# Editing a nanobody against a sensory rhodopsin transducer

The target is a sensory rhodopsin transducer from *Flavonifractor plautii*. Its site combines several strands, neighboring loops and a short helical stretch.

Target sequence: MGYKYKWYIPDAYLHSRGTGYFTSHEGCAFINETDRDAHVRFTFYFQDREPMTGYTSVVPARRTKHARFDLMENDKGEPVPMNVGYAVVVESDMDMPVQFSHCDTSQPELTFTTTMVPHITLDRED

Starting nanobody: QVQLQESGGGLVQPGGSLRLSCAASGSVTSIALTGWYRQAPGKQREQVATITKSGSAQYADSVKGRFTISRDNAKNTVYLQMNSLKPEDTAVYYCNAESDADSWFGGASWGQGTQVTVSS

Predicted complex (target, then binder):
């Protein structure tokens, strides 16, 4: 299957955990209204090092999925690094709404942000 | 829902070793990520080491080469082997764990902490 659809999250950051119940985390949420599974891959880009690749998720048919970056590891078993800024490229074989959320609990003054991510349909012959 | 119990802290001389344990109980069908954190007096809690479900570890620069995190999935226990201890390692050490959940607000369980004191 080709990864025909693409979304860009240019600014992300996985903060250290705070002292309370809620933990720092970020990730993407999806909804799949179709009767087939959606396949998603993630590539993490950094200011000063090579991209990290091989992160994937599946959004089952007729379901929602929350893909938390703080709980992911790639095909080499590498977690998404904490305390470094990165961008994320999200790709899928299915056009879906994508929501990005970021929660920072590293300080008592918790911060939470969320946005719907615009998508780009790739013009590819795959 | 998940309860964590740390053990293995104590008083140790510089250059000594300690092994911390973090045993999980309760709703422990799967633990996706767990870690050790520490808090010295007057400081913010900082990450020391984390380990994924598959056994991949990350370490703070200040402890690399001296500390080793490991896990025993059959016992739902995570260990922190601390070697070549220094006075600046003195802190309360906390473990945490998150269950394998798809929820944004399924938060972490934290242990009560175990004191590690490195002093002559």

Numbering is sequential along each chain, with no antibody scheme applied. All structures and binding effects here come from computation, not experiment. Each variant is made from, and compared with, the best so far, called the working design.

## 1. Glu98Gly/Ser103Tyr

Both edits lie in CDR3. The starting nanobody has no reliable placement on the target, so the old residues have no assignable partners. The variant scores level with it. Trading a charge for flexibility and adding a ring leave the placement unresolved.

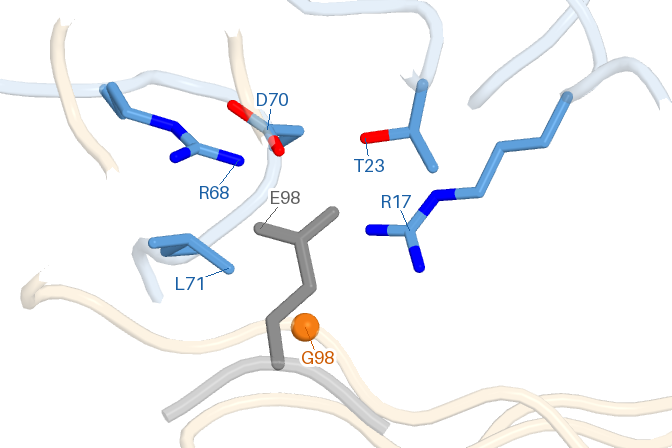
Glu98Gly near target Arg17, Arg68 and Asp70, with the old side chain gray, the new one orange and target residues blue. Here and below, any dashes link polar atoms that lie close in one sampled model; the discussion ignores those that don't recur across predictions.

## 2. Ser56Pro/Gly107Gln

Ser56 in CDR2 and Gly107 in CDR3 likewise lack defined partners. The computed effect is neutral. Pro56 rests on target Glu73, while Gln107 packs against target Tyr21 and Phe22 and hydrogen-bonds to the tyrosine, without evident benefit.

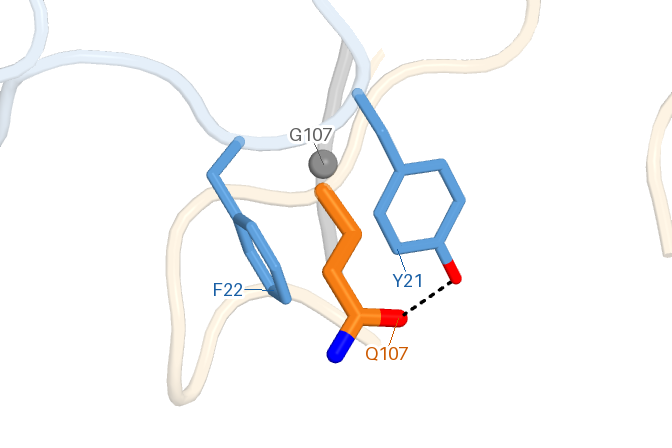
Gly107Gln with target Tyr21 and Phe22.

## 3. Ser54His/Ser103Phe

Rings replace two unplaced serines, in CDR2 and CDR3. This variant also scores about even. His54 meets target Glu73 and Phe103 makes a backbone hydrogen bond to target His66, but the starting sequence remains the working design.

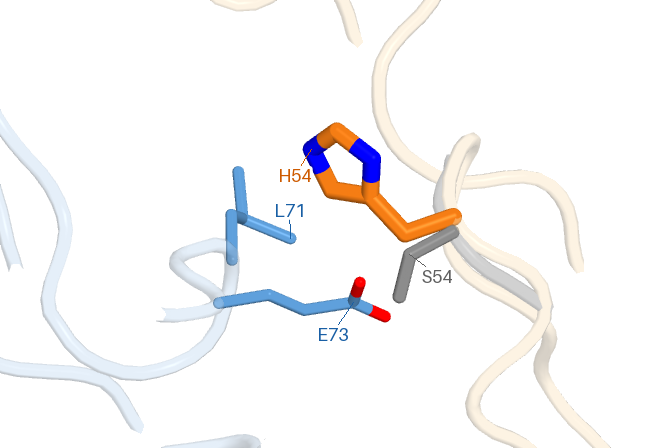
Ser54His near target Leu71 and Glu73, with the old binder laid onto the new pose.

## 4. Asn96Tyr/Trp104Phe

CDR3 gains one ring and has another trimmed, at positions with no established contacts. The pair is computed to make little difference, and the nanobody still finds no convincing placement.

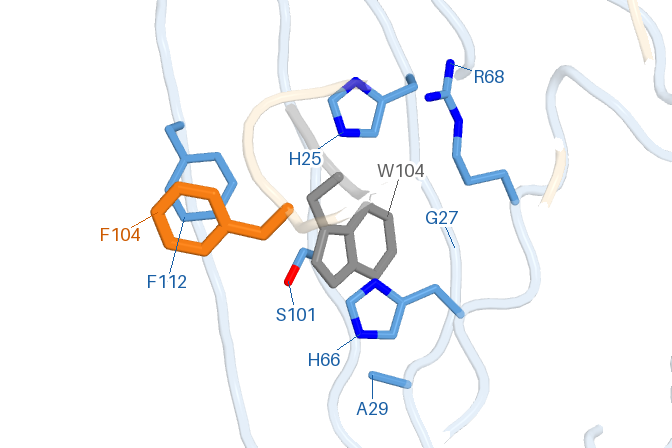
Trp104Phe near target His25, His66, Arg68 and Phe112.

## 5. Trp104Phe/Ala108Pro

The same trimming now accompanies a proline at Ala108, another unplaced CDR3 residue. The variant scores above the start and becomes the working design.

Phe104 settles among target His25, Gly27, Cys28, His66, Ala67, Arg68 and Ser101, with a backbone hydrogen bond to His25. Pro108 makes one to target Tyr21. Proline may stiffen the loop so the ring can seat, though Tyr96 could instead have masked a benefit of Phe104 in variant 4.

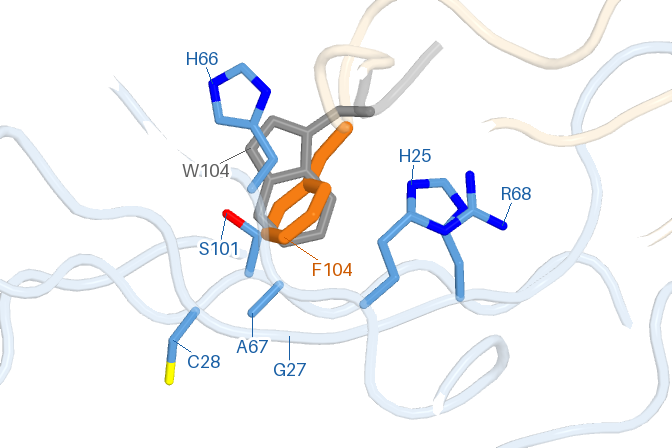
Trp104Phe with target His25, Gly27, His66 and Arg68.

## 6. Ala101Val/Gly107Pro

In CDR3, Ala101 brushes target His66, and Gly107 grazes target Tyr21 and Phe22. The edits are computed to be unfavorable.

Val101 gains a backbone hydrogen bond to His66, and Pro107 packs on both rings. However, binder Pro108 and Trp110 lose their hydrogen bonds to Tyr21, and binder Ala32 leaves target Leu71. Consecutive prolines may strain the loop in this setting.

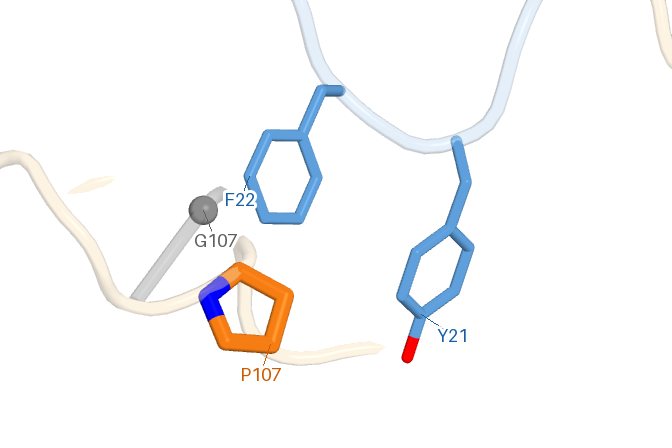
Gly107Pro with target Tyr21 and Phe22.

## 7. Ser56Gly/Glu98Asn/Phe105Trp

Ser56 skims target Glu73, and Phe105 rests on target Phe112. Glu98 forms salt bridges with target Arg17 and Arg68, hydrogen-bonds to Thr23 and packs on Arg68 and Leu71, but lies close to the like charge of Asp70. The variant scores far above the working design and replaces it.

Asn98 keeps Leu71 and hydrogen-bonds to Arg68, Trp105 stays on Phe112, and Gly56 makes only glancing contact. The framework engages further: Tyr37 packs on target Thr23, while Gln44 and Arg45 bond to the backbones of target Ser106 and Gly18. Relieving repulsion from Asp70 may outweigh the lost salt bridges, but no edit is isolated.

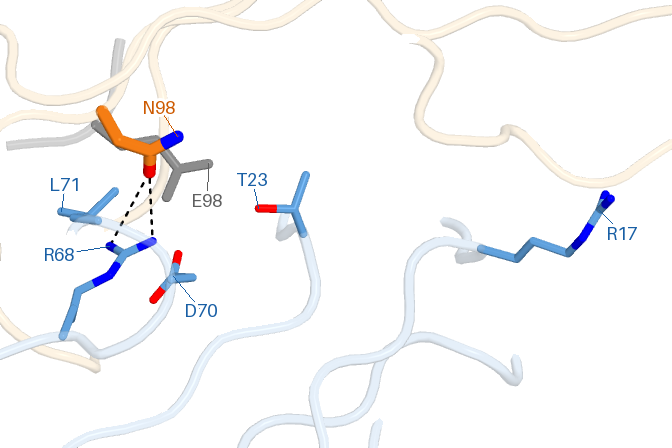
Glu98Asn with target Arg17, Arg68, Asp70 and Leu71.

## 8. Ser54Asn/Phe104Tyr

Ser54 hydrogen-bonds to target Glu73, and Phe104 occupies its pocket, now bordered by target Phe112. The result scores below the working design.

Asn54 adds contact with Glu73. Tyr104 bonds to the target's Gly27 backbone but loses the His25 backbone bond, and both it and binder Trp105 come off Phe112. Accommodating the hydroxyl plausibly shifts the loop.

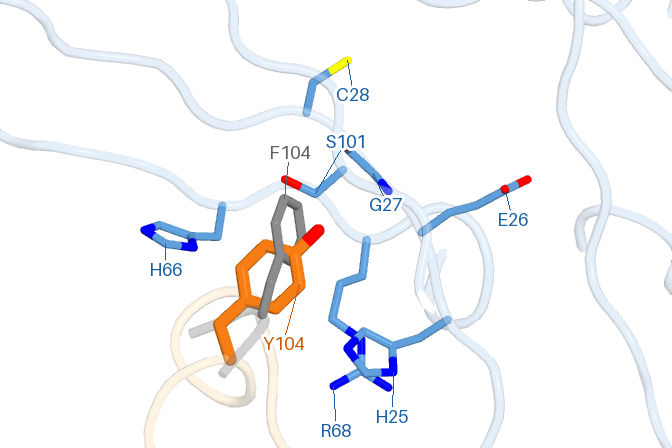
Phe104Tyr with target His25, Gly27, His66 and Arg68.

## 9. Ser99Ile/Gly107Tyr

Ser99 in CDR3 hardly reaches target Leu71, and Gly107 only grazes the Tyr21 and Phe22 rings. The variant scores on a par with the working design, which stays. Ile99 remains peripheral. Tyr107 packs on both rings and binder Trp105 reaches Phe22, yet this extra packing brings no predicted gain.

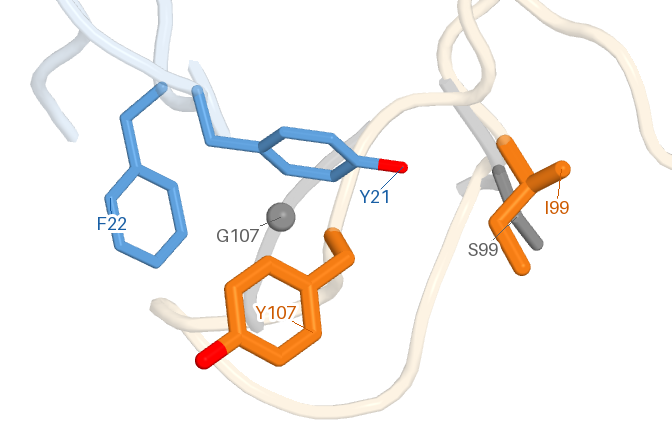
Gly107Tyr, from Ser99Ile/Gly107Tyr, with target Tyr21 and Phe22.

## 10. Gln58Leu/Ser103Tyr

Gln58 in CDR2 packs on target Pro79 and hydrogen-bonds to the backbone of Val80 and Met82. Ser103 brushes target His66. The pair is computed to be neutral and is not kept.

Leu58 retains Pro79, but its nonpolar side chain cannot make those bonds. Tyr103 packs on target Lys65 and His66 and makes a backbone hydrogen bond to Arg68, so loss and gain may cancel.

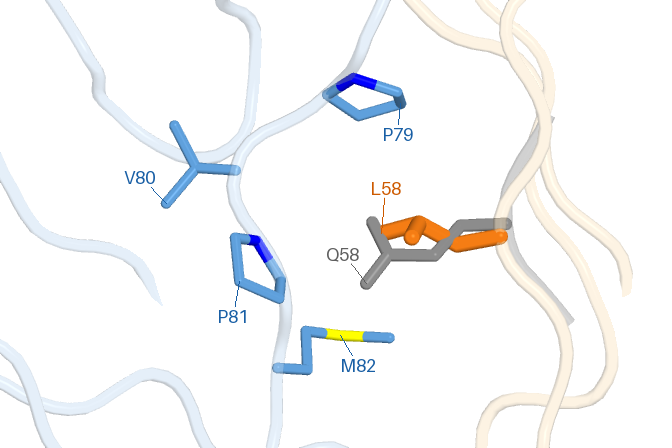
Gln58Leu with target Pro79, Val80, Pro81 and Met82.

## 11. Ala57Thr/Ala101Val/Gly107Pro

Ala57 in CDR2 skims target Pro79, Ala101 has no steady partner, and Gly107 still grazes Tyr21 and Phe22. The variant scores about the same, leaving the working design in place.

Thr57 and Val101 add no firm contact, though binder Gln44 reaches target Arg17. Pro107 again packs on the rings while Pro108 loses Tyr21. The contacts do not explain why the penalty of variant 6 is absent.

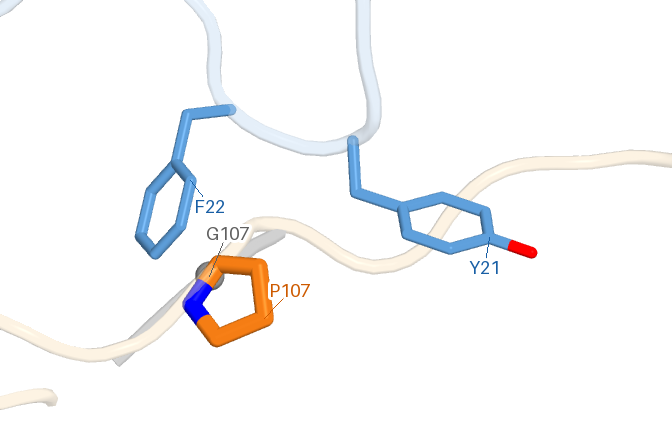
Gly107Pro with target Tyr21 and Phe22.

## 12. Gly56Pro/Phe104Ala

Gly56 lies lightly against target Glu73 and Gly77, while Phe104 fills its pocket. These edits are computed to be strongly unfavorable.

Ala104 makes backbone hydrogen bonds to target His25 and His66 but packs only on His66. Emptying the pocket is the likely cost, although Pro56, now against Gly77, may contribute by constraining CDR2.

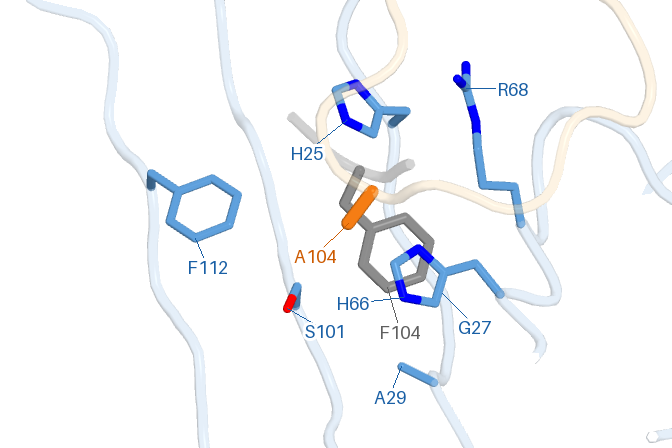
Phe104Ala with target His25, His66, Arg68 and Phe112.

## 13. Ala32Tyr/Gly56Tyr/Asp102Val

Ala32 in CDR1 packs on target Leu71. Gly56 skims Glu73 and Gly77, and Asp102 in CDR3 brushes target His66. The variant scores far below the working design.

Tyr32 largely loses Leu71, Val102 remains marginal, and Tyr56 reaches target Glu78 and Pro79. Binder Asp100 gains a salt bridge to target Lys65, but framework Gln44 and Arg45 lose their bonds to target Ser106, Gly18 and Gly20. The bulky rings may tilt the whole nanobody.

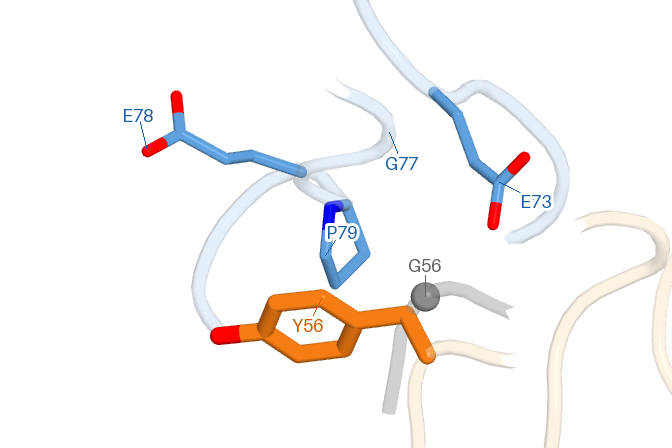
Gly56Tyr with target Glu73, Gly77, Glu78 and Pro79.

## 14. Ala57Thr/Ser103Asp

Ala57 and Ser103 make only slight contact, with target Pro79 and His66 respectively. The pair is computed to be favorable and is carried forward.

Thr57 stays peripheral, while Asp103 packs on His66 and makes a backbone hydrogen bond to target Arg68. Binder Asn98 loses its own bond to Arg68, and Ala32 leaves Leu71. Negative charge may suit this basic neighborhood, though no salt bridge appears and neither edit is tested alone.

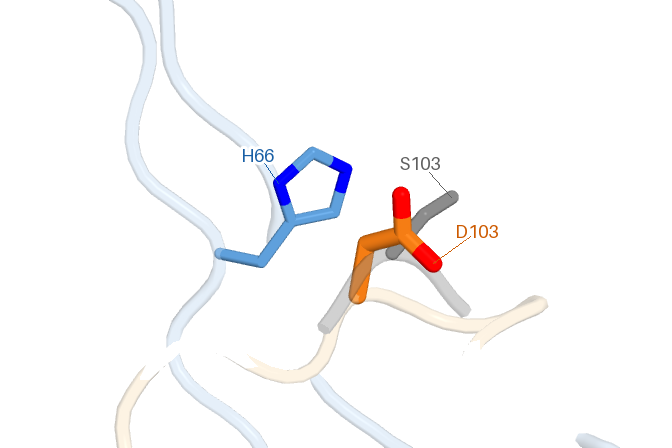
Ser103Asp with target His66.

## 15. Phe104Leu/Gly107Met

Phe104 remains in its pocket and Gly107 at the edge of target Tyr21 and Phe22. This variant scores below the working design.

Met107 packs on Phe22, and binder Asn98 regains its Arg68 bond. Leu104, however, packs only on target His66 and Arg68, its backbone bond switching from His25 to His66, and binder Asp103 loses both contacts. A branched side chain probably fills the pocket less well than a flat ring.

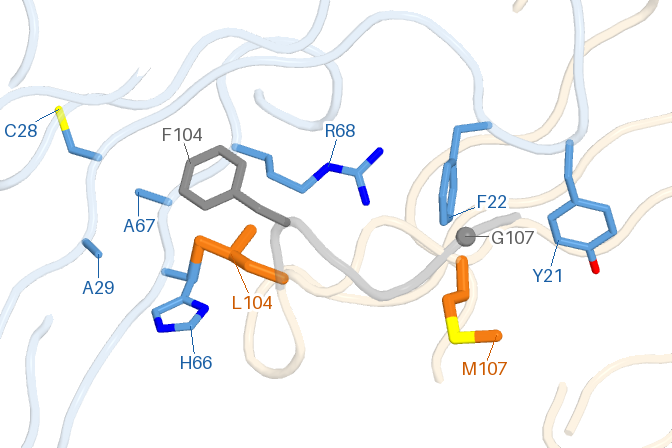
Phe104Leu/Gly107Met with target Tyr21, Phe22, His66 and Arg68.

## What this target wants

Variant 14 is the best overall, scoring far above the start with a confidently predicted interface. It carries Ser56Gly/Ala57Thr/Glu98Asn/Ser103Asp/Trp104Phe/Phe105Trp/Ala108Pro.

Final nanobody: QVQLQESGGGLVQPGGSLRLSCAASGSVTSIALTGWYRQAPGKQREQVATITKSGGTQYADSVKGRFTISRDNAKNTVYLQMNSLKPEDTAVYYCNANSDADDFWGGPSWGQGTQVTVSS

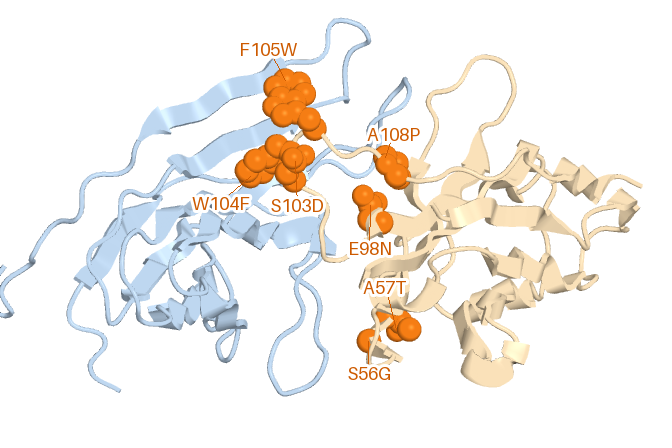
The final complex, target pale blue and binder pale orange, with side chains that differ from the start as orange spheres.

The predictions favor phenylalanine at binder position 104, among target His25, Gly27, His66, Arg68 and Phe112. Around it they favor Trp105 on Phe112, Pro108 bonded to Tyr21, Asp103 beside His66, and neutral Asn98 on Leu71 near acidic Asp70. All of these arrived in combinations, so individual credit is uncertain.

The modelled interface also uses polar CDR2 side chains: Thr52 and Ser54 for target Glu73, and Gln58 for the Val80 and Met82 backbone. Binder Leu33 covers Leu71, while framework Tyr37, Gln44 to Gln47 and Trp110 hold the target's Ser16 to Thr23 loop and Ser106, with Glu46 salt-bridged to Arg17.

The predictions argue against tyrosine, leucine or alanine at 104, and for keeping Ala32 and Gly56 small. No variant that enlarges Gly107 improves predicted binding, despite the extra packing.